The binder covers a mostly helical face of its target, where greasy patches sit among charged side chains of both signs. That target is a copper chaperone from Leptospira stimsonii, and the sequence shown may be one domain of it: MLEFQVENLSCGSCANVISRAIKTIDPNVQVSVDVASQIVRVESGRSGKELANLIEECGYPVSKSAVV
The binder is an antibody Fv, a heavy and a light variable domain, which starts as: VH: QVQLVQSGAEVKKPGASVKVSCKASGYLPRLELMNWVRQAPGQGLEWIGVILAYDGRTWLDQKFKDRVTITVDKSTSTAYMELSSLRSEDTAVYYCARGLGFQTYIEYWGQGTLVTVSS VL: EIVLTQSPATLSLSPGERATLSCRASESLKDMDEDLLNWFQQKPGQPPKLLIHAATILASGVPSRFSGSGSGTDFTLTISSLEPEDFAVYFCQQHTPKSSTFGGGTKVEIK

Residues are numbered sequentially along each chain shown, and "heavy" or "light" marks a binder residue. At the start, heavy R30 forms a salt bridge with the target's E57, and light D31 and E34 do the same with its R20. Heavy L31, Y54, W59 and F102 cover the target's A21, T24, I25, L54 and E57. No binding has been measured here: every structure and every outcome below is a computed prediction.

What happens when heavy L52→I and R57→M in CDR-H2 are combined with light E34→P in CDR-L1? Heavy L52 only grazes the target's I25. Heavy R57 packs on I25 and its side chain hydrogen-bonds to that residue's backbone, though its charge sits near the like charge of R46. Light E34 hydrogen-bonds to N16 and pairs with R20. The variant is predicted to be strongly deleterious, so the incumbent stays. No reliable pose emerges, but the loss of light E34's negative charge opposite R20 probably contributes.

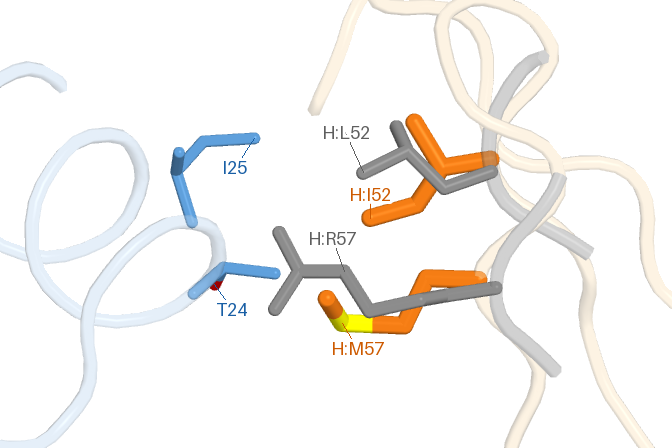
Heavy R57→M and L52→I, with the old side chains gray, the new ones orange and the target's T24 and I25 blue, the variant laid onto the earlier design's pose. These views use one predicted model apiece and draw its polar contacts as dashes; the text follows the consensus of the predictions, so the two can differ.

Suppose heavy R57 becomes L while light M32 in CDR-L1 becomes W. Light M32 packs on the target's N16, S19 and R20, and its backbone hydrogen-bonds to N16. Is the larger ring an advantage? Predicted affinity falls sharply, and the incumbent is kept. The interface cannot be modelled with confidence; leucine's inability to hydrogen-bond to the I25 backbone is one likely cost.

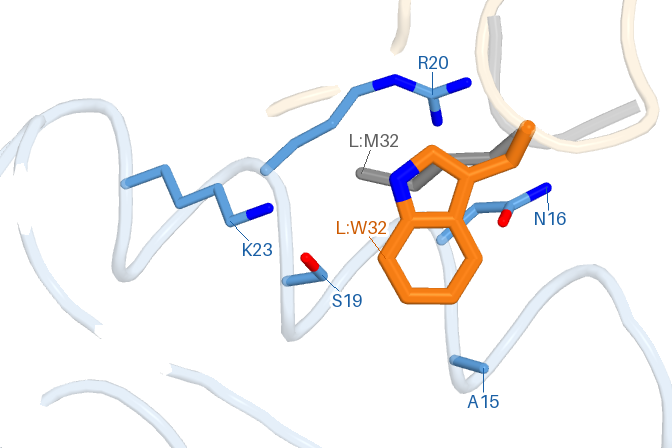
Light M32→W beside the target's N16, S19, R20 and K23.

Can tyrosines at two edges of the site help, with heavy L52→Y in CDR-H2 and light K98→Y in CDR-L3? Heavy L52 grazes I25, and light K98 packs on T24. The variant is inferior by the score, and the incumbent stands. Yet heavy Y52 now packs on I25 and light Y98 still packs on T24, so the listed contacts do not explain the predicted loss.

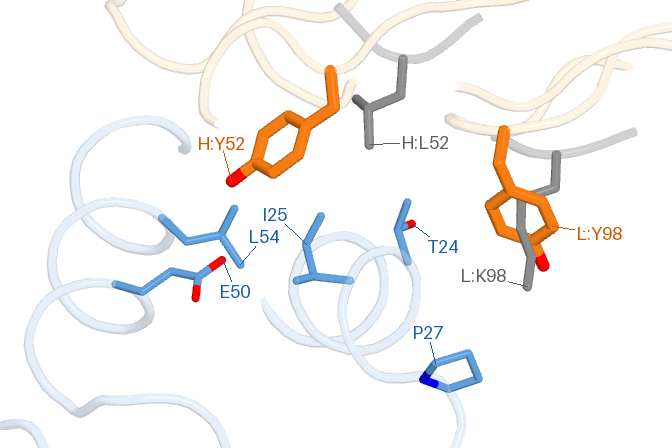
Heavy L52→Y and light K98→Y near the target's T24, I25, P27, E50 and L54.

What if light K98→Y is paired instead with light M32→N, putting a short polar side chain where methionine covers N16, S19 and R20? The pair is predicted to be harmful and is not carried forward. The new contacts cannot be read reliably. Asparagine is smaller and more polar than methionine, so it probably covers this patch less well.

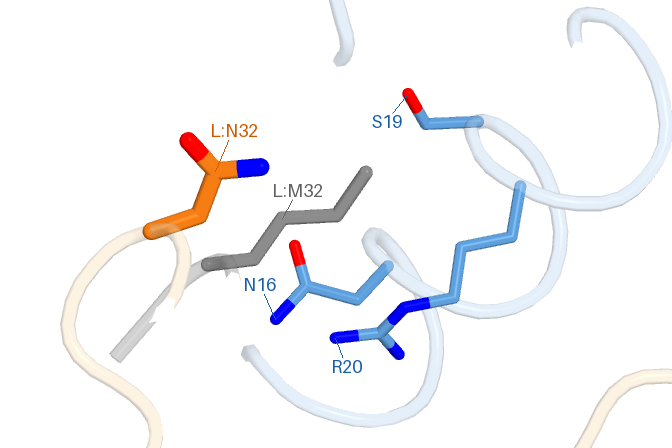
Light M32→N beside the target's N16, S19 and R20.

Heavy R30→K in CDR-H1 keeps the positive charge that faces E57, while light E34→F swaps the partner of N16 and R20 for an aromatic ring. Does the pair hold? It is predicted to be highly deleterious, and the incumbent is unchanged. The pose is unreliable, but since lysine preserves its charge, the likelier problem is the uncharged ring facing R20.

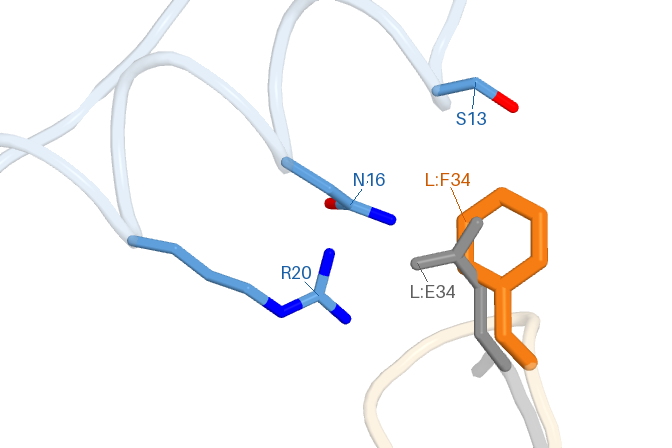
Light E34→F near the target's S13, N16 and R20, the variant laid onto the earlier design's pose.

How much does the site depend on the ring of heavy F102 in CDR-H3, which packs on A21 and T24? One variant shrinks it with F102→T and adds heavy P29→K in CDR-H1, where proline just brushes E57. The effect is predicted to be neutral, and the incumbent is retained. Heavy T102 still packs on A21 and T24, and heavy L31 gains I25 while heavy W59 loses T24. Heavy K29 finds no lasting contact, despite its charge being opposite to E57's. Gains and losses may simply offset each other.

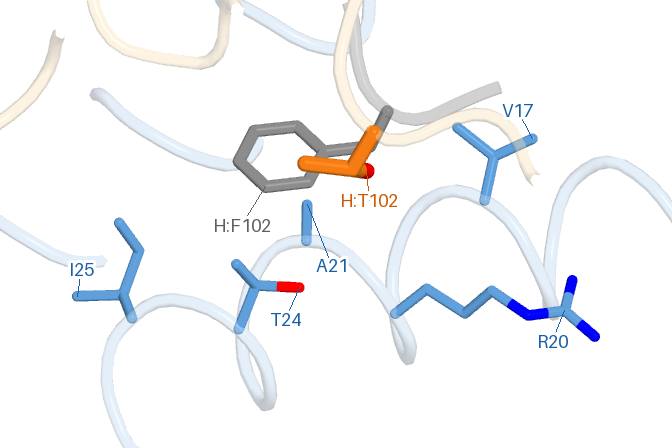
Heavy F102→T near the target's V17, A21, T24 and I25.

Now heavy F102 becomes Y, which keeps the ring and adds a hydroxyl, alongside heavy P29→L and heavy G99→Y, also in CDR-H3. Heavy G99 has no lasting target contact. What does the trio do? It is predicted to be beneficial and becomes the incumbent. Heavy Y102 packs on V17, A21 and C58, and heavy L29 on E57, while heavy Y99 still touches nothing steadily. Heavy R30 now packs on N53 and L54, with a backbone hydrogen bond to E57. Some contacts of heavy R57 and W59 and of light E34 disappear. Broader aromatic and greasy cover is a plausible reason, but the three shares cannot be separated.

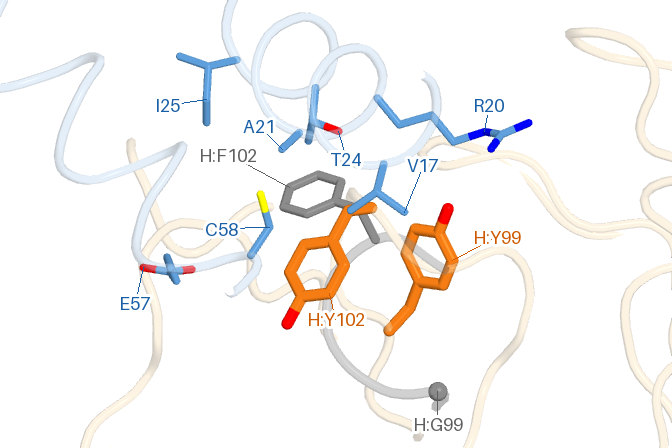
Heavy F102→Y and G99→Y near the target's V17, A21, T24, E57 and C58.

Can the central pair be trimmed, with heavy L31→I in CDR-H1 and heavy Y54→H in CDR-H2? In the incumbent, heavy L31 packs on A21, T24, I25, L54 and E57, and its backbone hydrogen-bonds to E57. Heavy Y54 packs on I25 and E50 and hydrogen-bonds to R46 and E50. Predicted affinity falls, and the variant is dropped. Heavy I31 keeps only L54, and heavy H54 keeps I25 and a hydrogen bond to E50. The shrunken contact area is the likely cause, though heavy R57 and light E34 each gain a hydrogen bond.

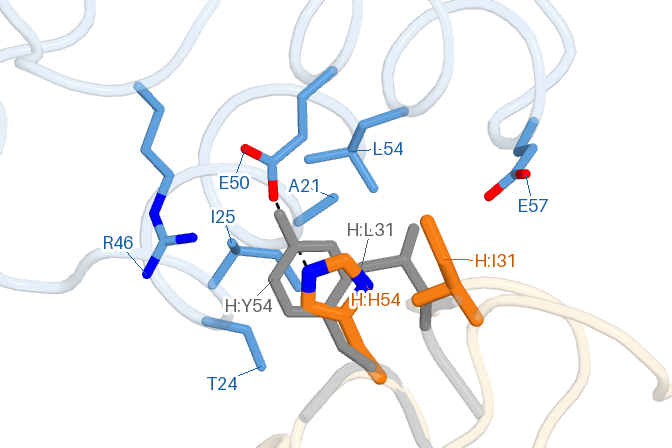
Heavy L31→I and Y54→H near the target's A21, I25, R46, E50, L54 and E57.

What if heavy L31 grows to Y, heavy Y54 shrinks to N, and light E34, still paired with R20, becomes I? This variant is far inferior by the score, and the incumbent survives. No dependable pose is found. Isoleucine cannot offer R20 a negative charge, which probably accounts for part of the loss.

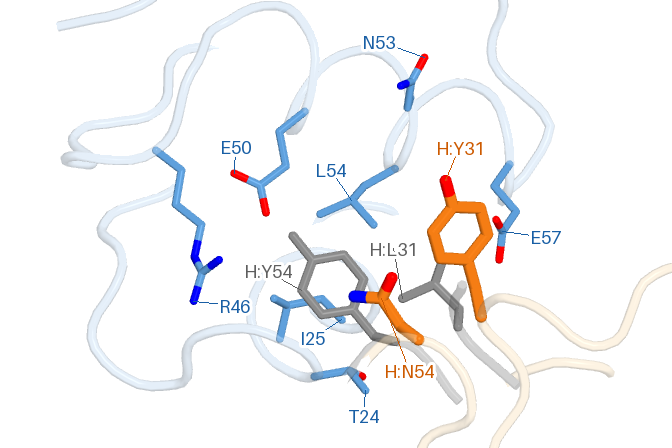
Heavy L31→Y and Y54→N near the target's I25, R46, E50, L54 and E57, the variant laid onto the earlier design's pose.

Light K98→Y returns, now with heavy E107→D in CDR-H3, which makes no steady target contact. In this incumbent light K98 merely grazes P27. Does tyrosine do more? The variant is predicted to be helpful and is the new incumbent. The side chain of light Y98 hydrogen-bonds to the backbone of K23 and T24 and packs on P27, and light E34 regains N16. Heavy D107 still touches nothing steadily, so the contacts point to the tyrosine, though no variant isolates it.

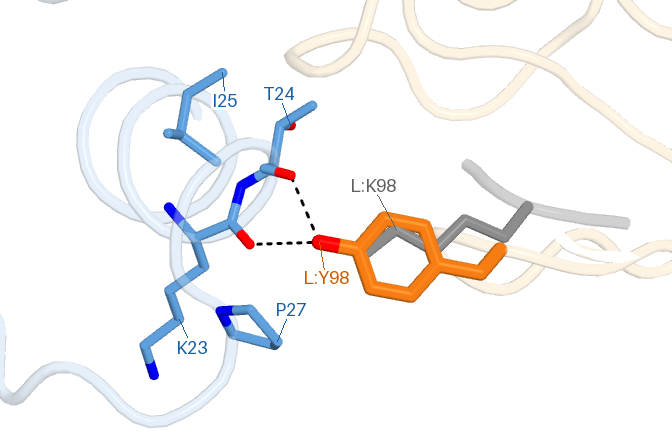
Light K98→Y near the target's K23, T24 and P27.

What if light Y98 reverts to K while heavy T104 in CDR-H3, which packs on R20, becomes L? The pair is predicted to be deleterious, and the incumbent keeps its tyrosine. Light K98 has no lasting contact, while heavy L104 still packs on R20. Lysine's positive charge near K23 may be unwelcome. Heavy R30 and G101 also lose contacts.

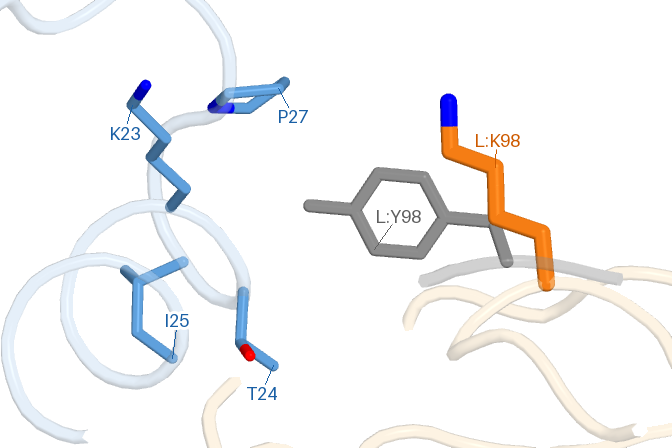
Light Y98→K near the target's K23, T24 and P27.

Consider heavy R30→P in CDR-H1 with heavy G101→Q in CDR-H3. Heavy R30 packs on N53, L54 and E57 and hydrogen-bonds to E57 through its backbone; heavy G101 makes a backbone hydrogen bond to T24. Is it wise to exchange both? Predicted affinity rises, and the variant becomes the incumbent. Heavy P30 keeps only its packing on E57, but heavy Q101 both packs on and hydrogen-bonds to T24, and heavy Y102 gains packing and a hydrogen bond with E57. The added polar contacts probably outweigh those lost, but the two substitutions are not tested apart.

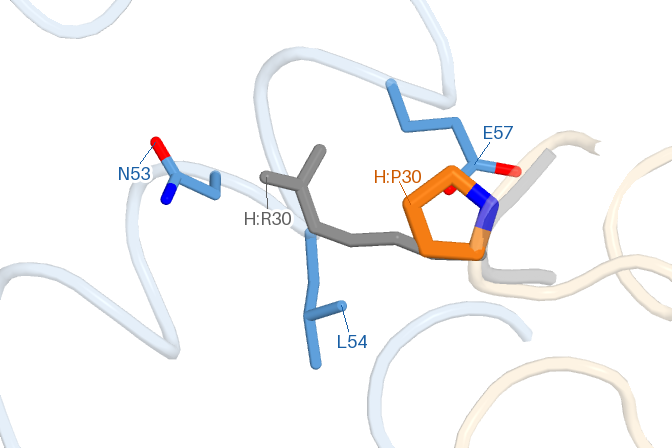
Heavy R30→P near the target's N53, L54 and E57.

Would more aromatic bulk help CDR-H1, through heavy L29→F and L31→F, with heavy T104→D placing a negative charge by R20? Heavy L29 just touches E57, and heavy L31 packs on A21, T24, L54 and E57. The trio is predicted to be severely harmful, and the incumbent remains. Without a trustworthy pose, the cause stays open; phenylalanine may be too bulky at heavy 31.

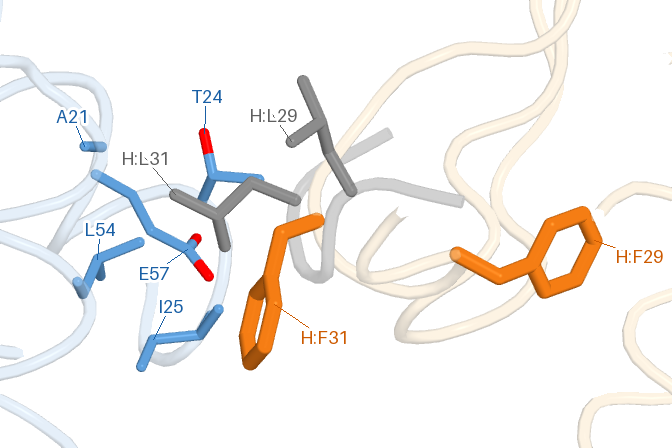
Heavy L31→F and L29→F near the target's A21, T24, L54 and E57.

Heavy Y54→R offers a positive charge to E50, and light L36→I makes a small change to a CDR-L1 residue that hardly meets R20. In the incumbent, heavy Y54 packs on I25, E50 and L54 and hydrogen-bonds to E50. Does charge replace the ring? The variant is predicted to be strongly harmful and goes no further. Its pose is uncertain, but arginine lacks tyrosine's ring and brings a charge like that of nearby R46.

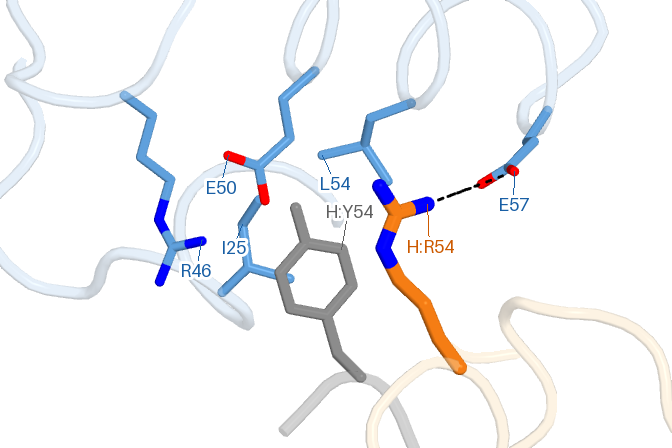
Heavy Y54→R near the target's I25, R46, E50 and L54.

Can a ring stand in for heavy R57, whose side chain hydrogen-bonds to the I25 backbone? Here R57→F is joined by light L36→W. The pair is far inferior by the score, and the incumbent holds. No credible pose results; phenylalanine, like methionine and leucine before it, is a poor substitute for arginine's hydrogen bonding.

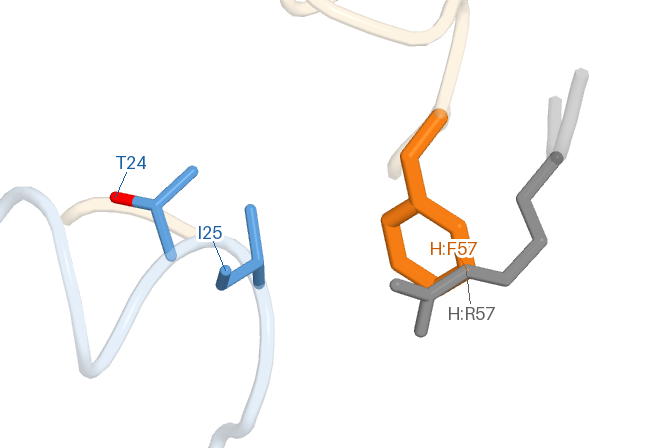
Heavy R57→F near the target's T24 and I25.

What does heavy Y102→N do, together with heavy L33→M in CDR-H1? Heavy Y102 packs on V17, A21, E57 and C58 and hydrogen-bonds to E57, while heavy L33 grazes T24. The variant is predicted to be severely deleterious and is rejected. Heavy M33 packs on T24, but heavy N102 retains only V17, and heavy L31 and light E34 lose hydrogen bonds. Losing the large ring is the likeliest reason.

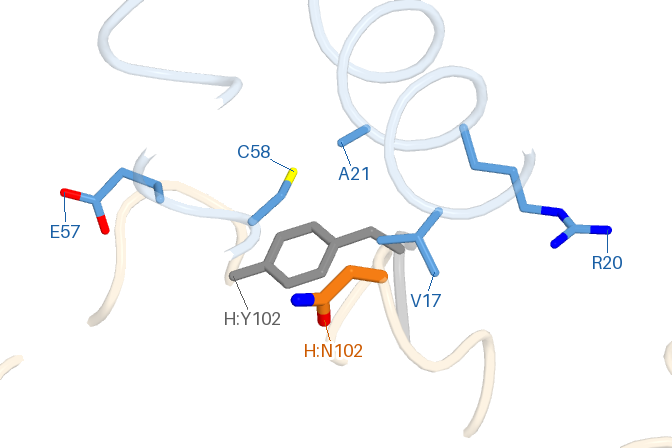
Heavy Y102→N near the target's V17, A21, E57 and C58.

The overall best is therefore the incumbent formed by heavy R30→P and G101→Q, predicted to be far superior to the start: VH: QVQLVQSGAEVKKPGASVKVSCKASGYLLPLELMNWVRQAPGQGLEWIGVILAYDGRTWLDQKFKDRVTITVDKSTSTAYMELSSLRSEDTAVYYCARYLQYQTYIDYWGQGTLVTVSS VL: EIVLTQSPATLSLSPGERATLSCRASESLKDMDEDLLNWFQQKPGQPPKLLIHAATILASGVPSRFSGSGSGTDFTLTISSLEPEDFAVYFCQQHTPYSSTFGGGTKVEIK

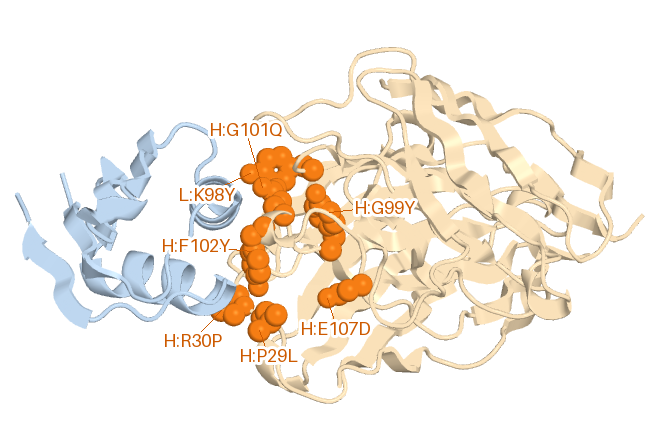
The whole final complex, target pale blue and binder pale orange, with side chains that differ from the start as orange spheres.

What does this target want from a binder? Every variant combines substitutions, so these are leanings of the predictions, not isolated effects. They favor acids at light 31 and 34 to meet R20, and all three uncharged replacements at light 34 come with large losses. They favor methionine at light 32, where neither tryptophan nor asparagine succeeds. At heavy 31, leucine fares better than isoleucine, tyrosine or phenylalanine over the patch around A21, T24 and L54. Tyrosine suits heavy 54, between I25 and E50, and histidine, asparagine and arginine all do worse there. Heavy 57 seems to need a side chain that can hydrogen-bond to the I25 backbone.

At heavy 102, tyrosine looks best because it reaches V17, A21, C58 and E57; threonine is tolerated in the starting design, but asparagine fails later. Glutamine at heavy 101 and tyrosine at light 98 appear useful around T24, although that tyrosine also appears in two losing variants. Heavy 30 tolerates proline despite the lost salt bridge. The predictions advise against greasy replacements at heavy 57 and light 34, and against trading away the large rings at heavy 54 and 102.